Tuning a minibinder against a Bilophila FeoA-like protein

The target is the ferrous iron transporter FeoA-like domain-containing protein from Bilophila.

Target sequence: MIRRLHHLRNGQSGFVIAIAAAGERAQRLRDMGLLPGVGITVMGRSPMGDLLSLRVMGTTLALRVADAEDVTVSTDD

Starting binder sequence: SRVSRLLRAVAEDTLAALEIAESSDPAEVEKYPEDARRLERSMRRLREEIDRLPPEDRELVEEALRIAEETKEAARRAYERVKAQ

The predicted pose of the binder on its target:
Amino acid sequence: MIRRLHHLRNGQSGFVIAIAAAGERAQRLRDMGLLPGVGITVMGRSPMGDLLSLRVMGTTLALRVADAEDVTVSTDD
Amino acid sequence: SRVSRLLRAVAEDTLAALEIAESSDPAEVEKYPEDARRLERSMRRLREEIDRLPPEDRELVEEALRIAEETKEAARRAYERVKAQ
Repeated sequence: MIRRLHHLRNGQSGFVIAIAAAGERAQRLRDMGLLPGVGITVMGRSPMGDLLSLRVMGTTLALRVADAEDVTVSTDD
Repeated sequence: SRVSRLLRAVAEDTLAALEIAESSDPAEVEKYPEDARRLERSMRRLREEIDRLPPEDRELVEEALRIAEETKEAARRAYERVKAQ
């Protein structure tokens, strides 16, 4: 299935297909490690629901939901 | 699935093009002709499957293909800049 990253459920895994943002936003996402072909797992969400916790390349990072909306992923469900 | 494998191939080939697009190293940008051909092939294979996708997936795949094409063009420009020196 193909989804925006913010729609993935906790524990769901996939790989990055594309970053829809441009310019500095796209570069910021790439600098965090969100690159085409990279595997990701959603580990959880903040209590307010505005941050995603992701596992990327063995590292855990926090990503704003608004930024996750610019990341397209492929998942097997 | 076949579509998932094709998506991964396009993503990996797009990353290779992105590395060229963002490099000023002549050795890296010299890979453009080979990497561009590989990306073109993976994009073509994925395009052949678009009409078989669910409507909700089709829009996102088309976006990914547009981004891949833009990345290839950016890599081409990096290649031309290095060769013009």

All structures and binding effects described here are computed predictions, not measurements.

The first variant is S4Y, in binder helix 1, where the serine only grazes target F15, S74 and D76. Following S4Y, the complex shows severely impaired predicted binding. The binder can no longer be placed reliably on the target, perhaps because a rigid aromatic ring is hard to accommodate here. The starting design remains the running best.

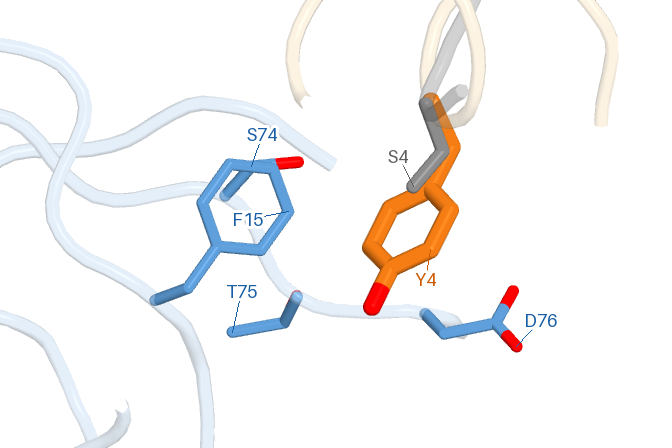
Binder mutation S4Y, with the old side chain gray, the new one orange, and target F15, S74, T75 and D76 blue. Only one of the repeated predictions is pictured each time, with dashes for its possible hydrogen bonds; the discussion ignores those that don't recur across predictions.

R8Y, one helical turn along, replaces an arginine that lies against target F15. Model output for R8Y: greatly impaired binding to the target. No dependable binding mode emerges, and R8 stays. Arginine's flexible stem may follow the face of the target ring in a way that tyrosine cannot.

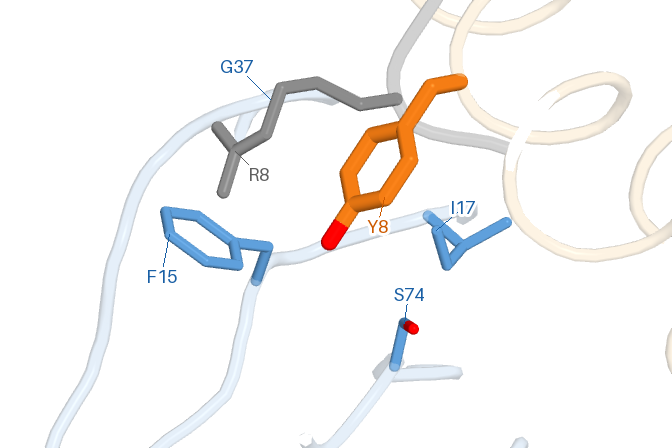
Binder mutation R8Y with target F15, I17, G37 and S74.

L7I alters a helix 1 leucine that contacts the hydrophobic target residues I2, F15 and I17. Applied to this binder, it yields a tighter predicted binder and becomes the running best. Isoleucine keeps the same partners, while in helix 3 binder V61 gains contact with target I2 and binder A64 with target I17. Branching closer to the backbone may let both helices settle onto this patch.

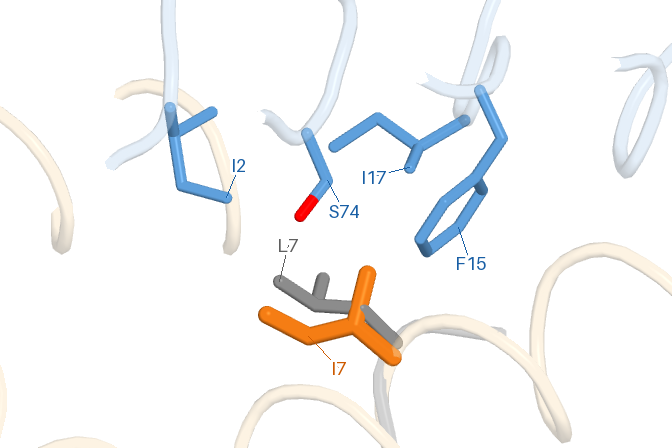
Binder mutation L7I with target I2, F15, I17 and S74.

S4K, made on the L7I design, revisits the serine that brushes target F15 and S74. The predicted verdict is a gain, so S4K+L7I is now the running best. The lysine donates a hydrogen bond to the backbone of target T75. Its long, flexible chain probably reaches a partner too distant for serine, without the rigid bulk of tyrosine.

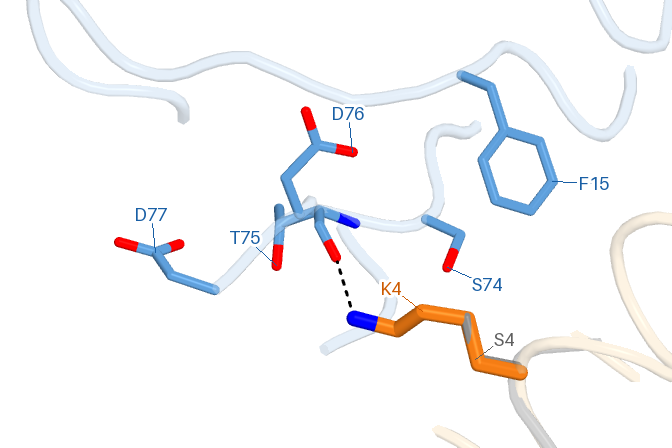
Binder mutation S4K with target F15, S74, T75, D76 and D77.

A11S adds a hydroxyl to a helix 1 alanine resting on target P36. Following A11S, predicted binding falls far below the running best. Serine still meets that proline and binder I7 picks up target I2, but binder D57 loses target M1 and binder A64 loses target I17. A polar group in this nonpolar spot may be costly to bury and may shift how the binder sits.

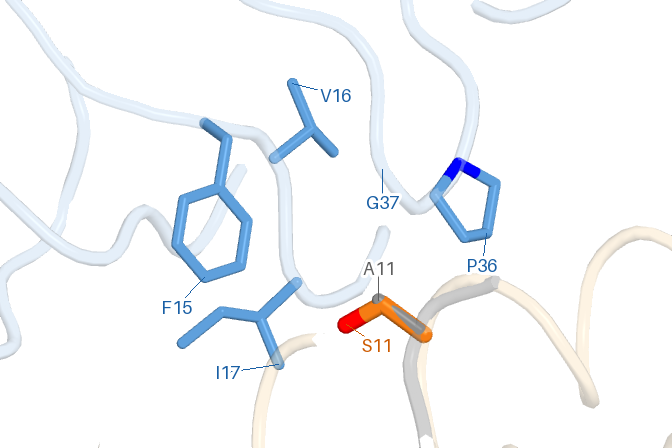
Binder mutation A11S with target F15, V16, I17, P36 and G37.

A11V gives the same alanine, against target P36, a larger nonpolar side chain. Model output for A11V: much weaker binding. The bound arrangement becomes uncertain, and alanine is retained. Together with the serine result, this suggests a close fit that accepts a methyl group but neither added polarity nor added bulk.

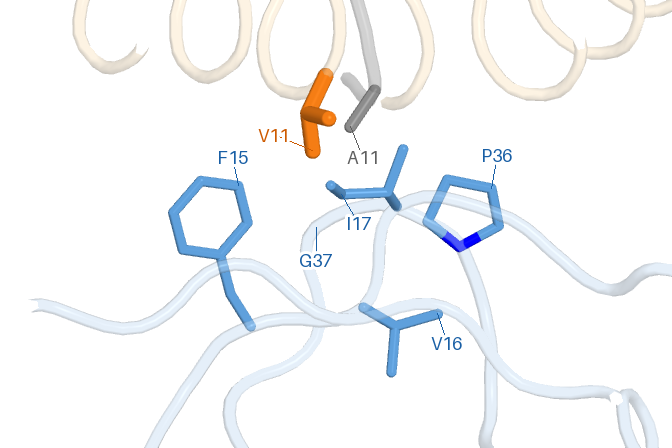
Binder mutation A11V with target F15, V16, I17, P36 and G37.

E22N puts a neutral amide in place of the helix 1 glutamate that forms a salt bridge with target R30. Applied to the running best, it yields a far looser predicted binder, with no trustworthy placement on the target. Losing the negative charge near that arginine is a plausible cause.

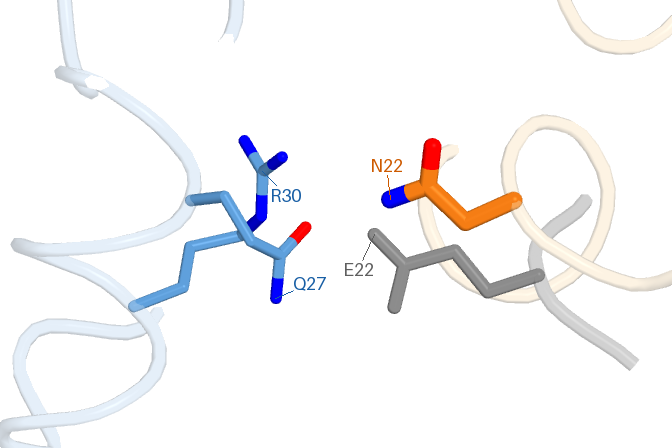
Binder mutation E22N with target Q27 and R30.

I7V trims a carbon from the isoleucine that touches target F15 and I17 in the running best. The computed verdict is a loss, and I7 stays. Valine reaches both residues and binder K4 gains contact with target F15, so the contacts alone do not explain the decline. The smaller side chain may fill the patch less completely.

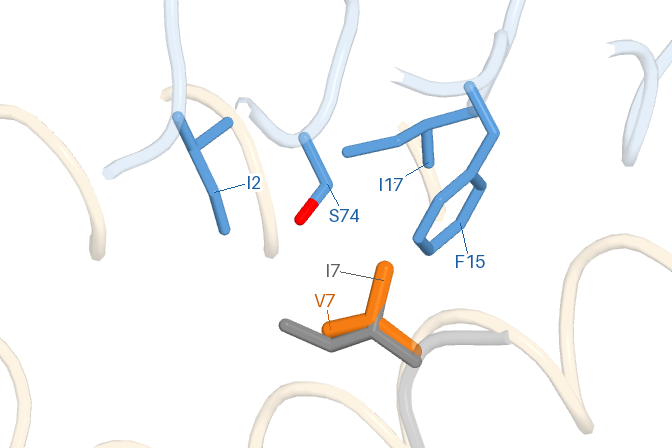
Binder mutation I7V with target I2, F15, I17 and S74.

I7F instead places an aromatic ring where the isoleucine meets target F15 and I17. Following I7F, the complex shows sharply impaired predicted binding and has no well-defined geometry. The ring is probably too large. With isoleucine ahead of leucine, valine and phenylalanine, this site appears to select for shape as well as hydrophobicity.

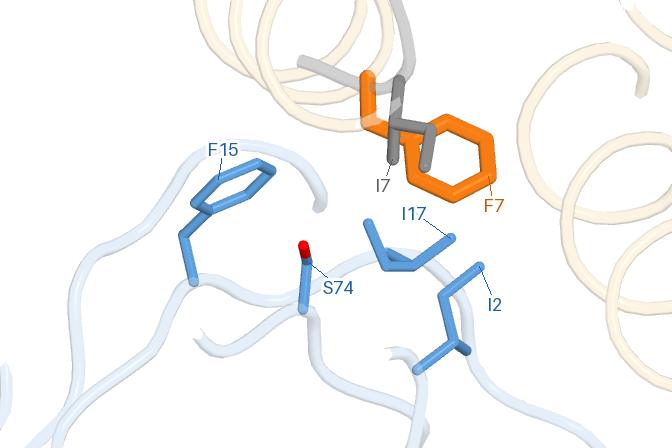
Binder mutation I7F with target I2, F15, I17 and S74.

L53P changes a binder loop residue that makes no consistent contact with the target. Model output for L53P: heavily impaired binding. No reliable complex results, and direct contacts offer no explanation. Proline restricts the backbone and might distort the loop leading into helix 3, or the leucine might support the binder's own fold.

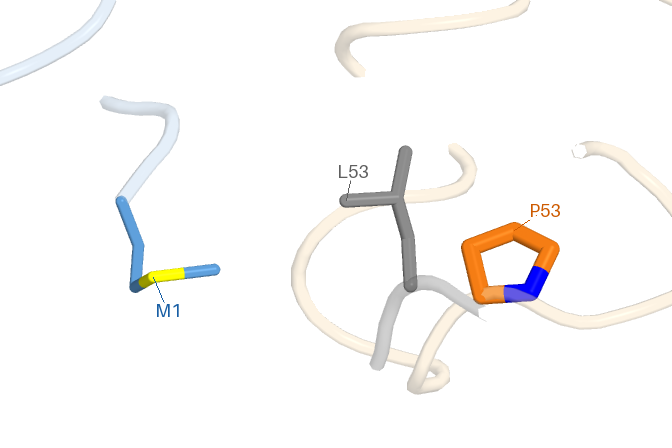
Binder mutation L53P, overlaid on the earlier design's pose, with target M1.

L60V shortens a helix 3 leucine that sits against target I2, R3 and T72. This mutation yields a much looser predicted binder whose position on the target is unresolved. Valine likely lacks the reach to span these residues, and it is also less favorable in a helix.

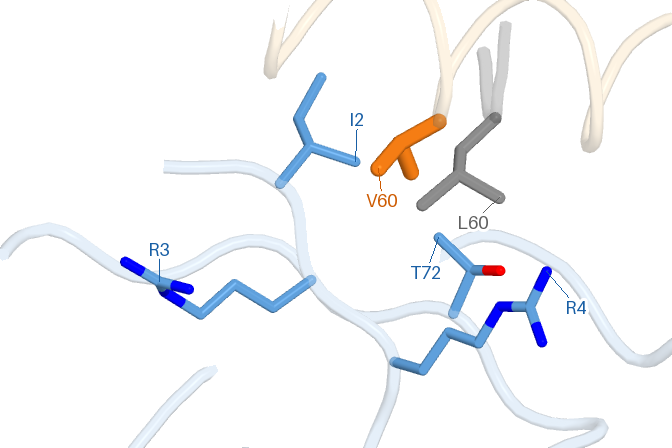
Binder mutation L60V with target I2, R3, R4 and T72.

L60E brings a negative charge to that leucine's site on target I2, R3 and T72. The predicted verdict is a large loss, and L60 is kept. The new contacts cannot be read with confidence. Although a target arginine is nearby, placing a carboxylate against target I2 probably costs more than any charge attraction returns.

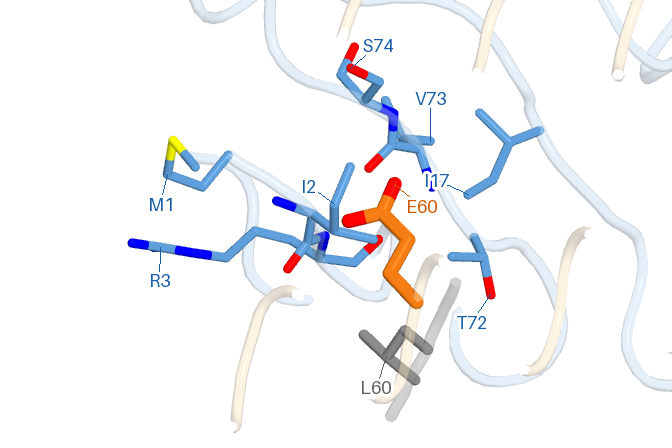
Binder mutation L60E, overlaid on the earlier design's pose, with target M1, I2, R3, I17, T72, V73 and S74.

R8V swaps the arginine lying along target F15 for a short, branched hydrophobe. Following R8V, modelled binding is far weaker, and the binder finds no clear seat. Since tyrosine also fares badly, the position seems to need arginine's flexible length, its positive charge, or both.

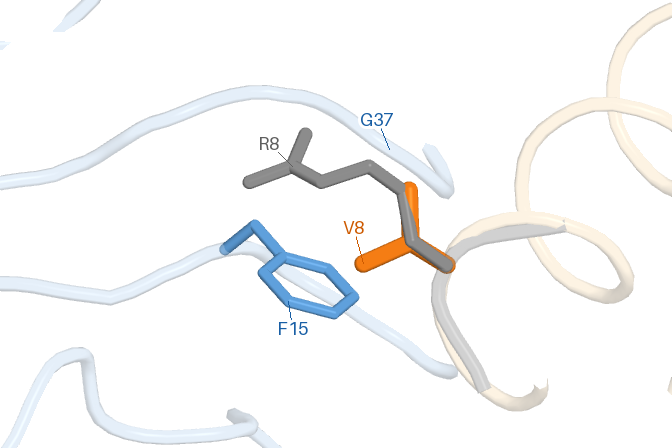
Binder mutation R8V, overlaid on the earlier design's pose, with target F15 and G37.

V61G removes a helix 3 side chain that touches target I2. Model output for V61G: a steep drop in binding. No credible bound structure is obtained. Glycine gives up the hydrophobic contact and tends to destabilize helices, and either effect could be responsible.

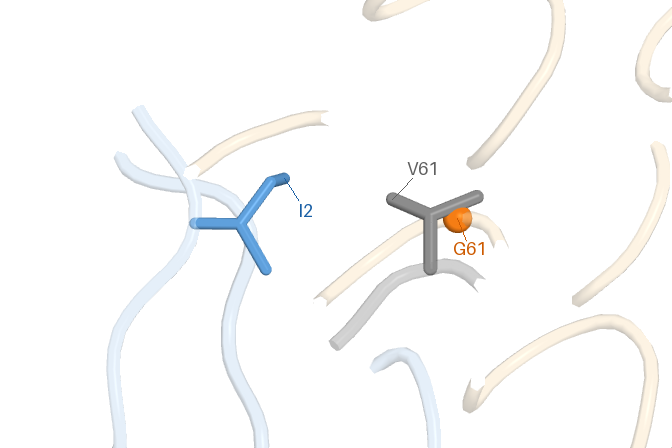
Binder mutation V61G, overlaid on the earlier design's pose, with target I2.

D57W replaces the helix 3 aspartate that contacts target M1 and I2. Applied to this binder, it yields far looser predicted binding, with the docking left uncertain. Those target residues are hydrophobic, but tryptophan may be too bulky to fit beside them. It also removes a negative charge near target R3.

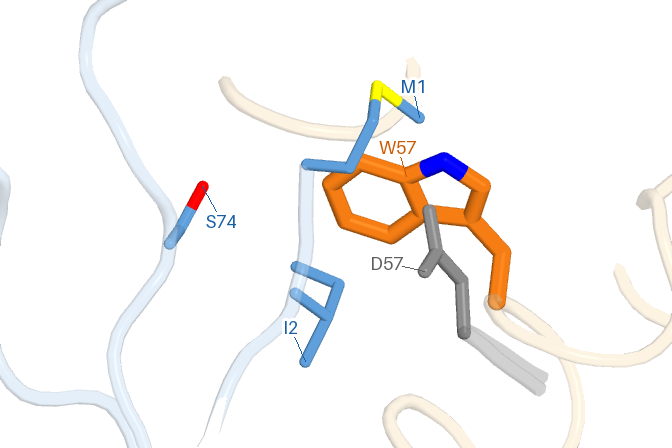
Binder mutation D57W, overlaid on the earlier design's pose, with target M1, I2 and S74.

E63S substitutes a small neutral residue for the helix 3 glutamate that forms a salt bridge with target R4. The computed verdict is a large loss. The interface is too uncertain to describe, but serine presumably has neither the charge nor the length to complement the arginine.

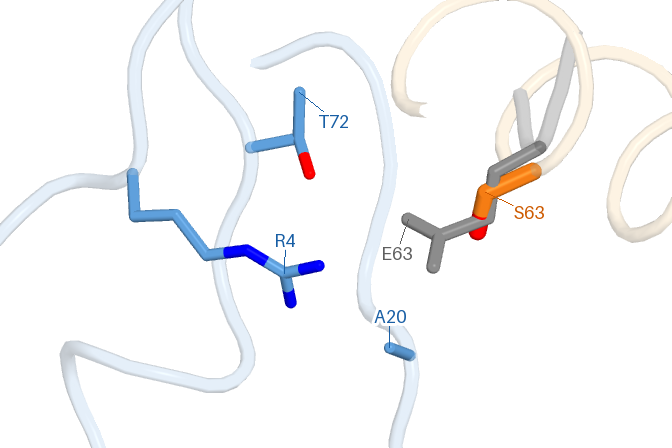
Binder mutation E63S with target R4, A20 and T72.

E22T returns to the helix 1 glutamate paired with target R30. Following E22T, the complex shows greatly impaired predicted binding and no settled orientation, leaving S4K+L7I as the running best. Threonine and asparagine differ in shape but are both neutral, which points to charge as the shared problem.

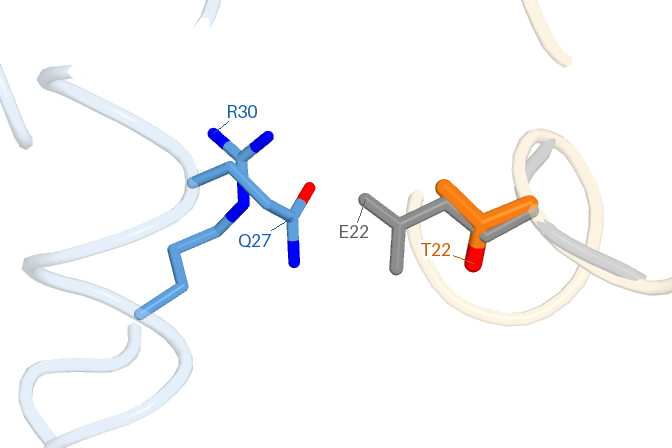
Binder mutation E22T, overlaid on the earlier design's pose, with target Q27 and R30.

L15R puts a long, charged side chain in place of the helix 1 leucine that touches target L35. Model output for L15R: improved binding to the target, making S4K+L7I+L15R the running best. Arginine contacts both target L35 and P36, and binder A11 gains target F15. Its stem probably covers more of this nonpolar loop while its charged tip can stay in water.

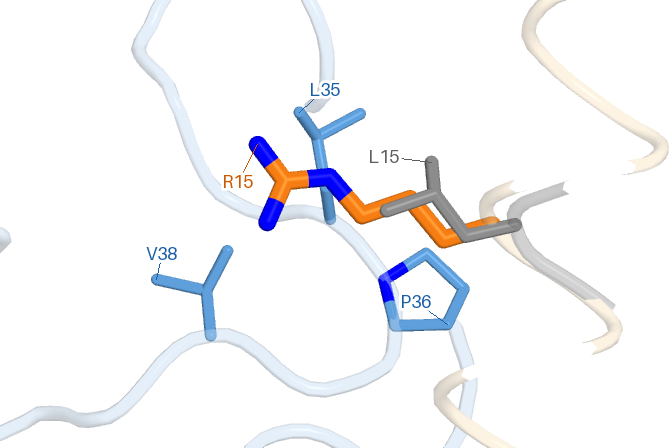
Binder mutation L15R with target L35, P36 and V38.

E22D shortens the glutamate that bridges to target R30 while preserving its charge. It yields a binder predicted to be about equivalent to the running best and is not carried forward. Aspartate loses the salt bridge and only skims target Q27, while binder L18 gains contact with target P36. Set beside the asparagine and threonine results, this suggests that negative charge here matters more than the exact ion pair.

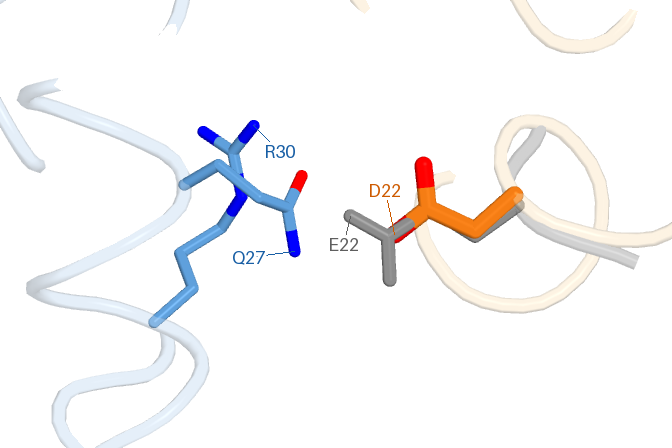
Binder mutation E22D with target Q27 and R30.

The best design overall is S4K+L7I+L15R. It is predicted to bind far better than the starting design, and its interface is modelled with confidence.

Final binder sequence: SRVKRLIRAVAEDTRAALEIAESSDPAEVEKYPEDARRLERSMRRLREEIDRLPPEDRELVEEALRIAEETKEAARRAYERVKAQ

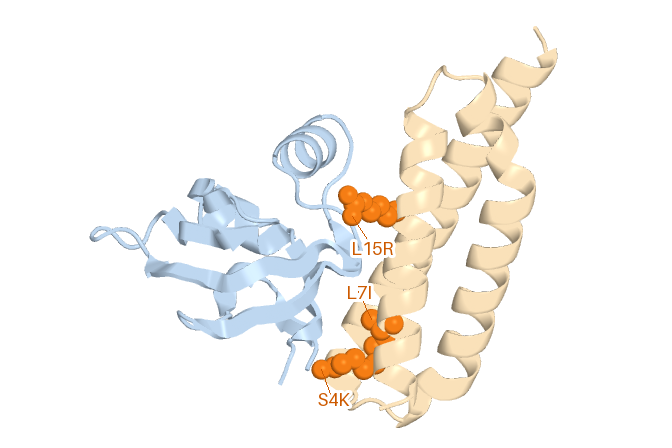
The final complex, with the target pale blue, the binder pale orange, and the side chains changed by S4K+L7I+L15R as orange spheres.

For this target, the predictions favor two helices fitted closely to the nonpolar surface formed by target I2, F15, I17, L35 and P36. On binder helix 1, that means isoleucine at position 7 against target F15 and I17, and alanine at 11 against target F15 and P36. Long, flexible, basic residues suit the surrounding positions: lysine at 4 to reach the backbone of target T75, arginine at 8 along target F15, and arginine at 15 across target L35 and P36. On binder helix 3, leucine at 60 and valine at 61 cover target I2.

The predictions also favor acidic binder residues facing the target's arginines. In the final model, binder E22 pairs with target R30, binder D57 with target R3, and binder E63 with target R4, although aspartate serves about as well at 22. The binder changes they disfavor are neutral replacements for those acids, aromatic rings at 4, 7, 8 or 57, shorter side chains at 7, 8, 60 or 61, extra bulk or polarity at 11, a carboxylate at 60, and proline in the loop at 53.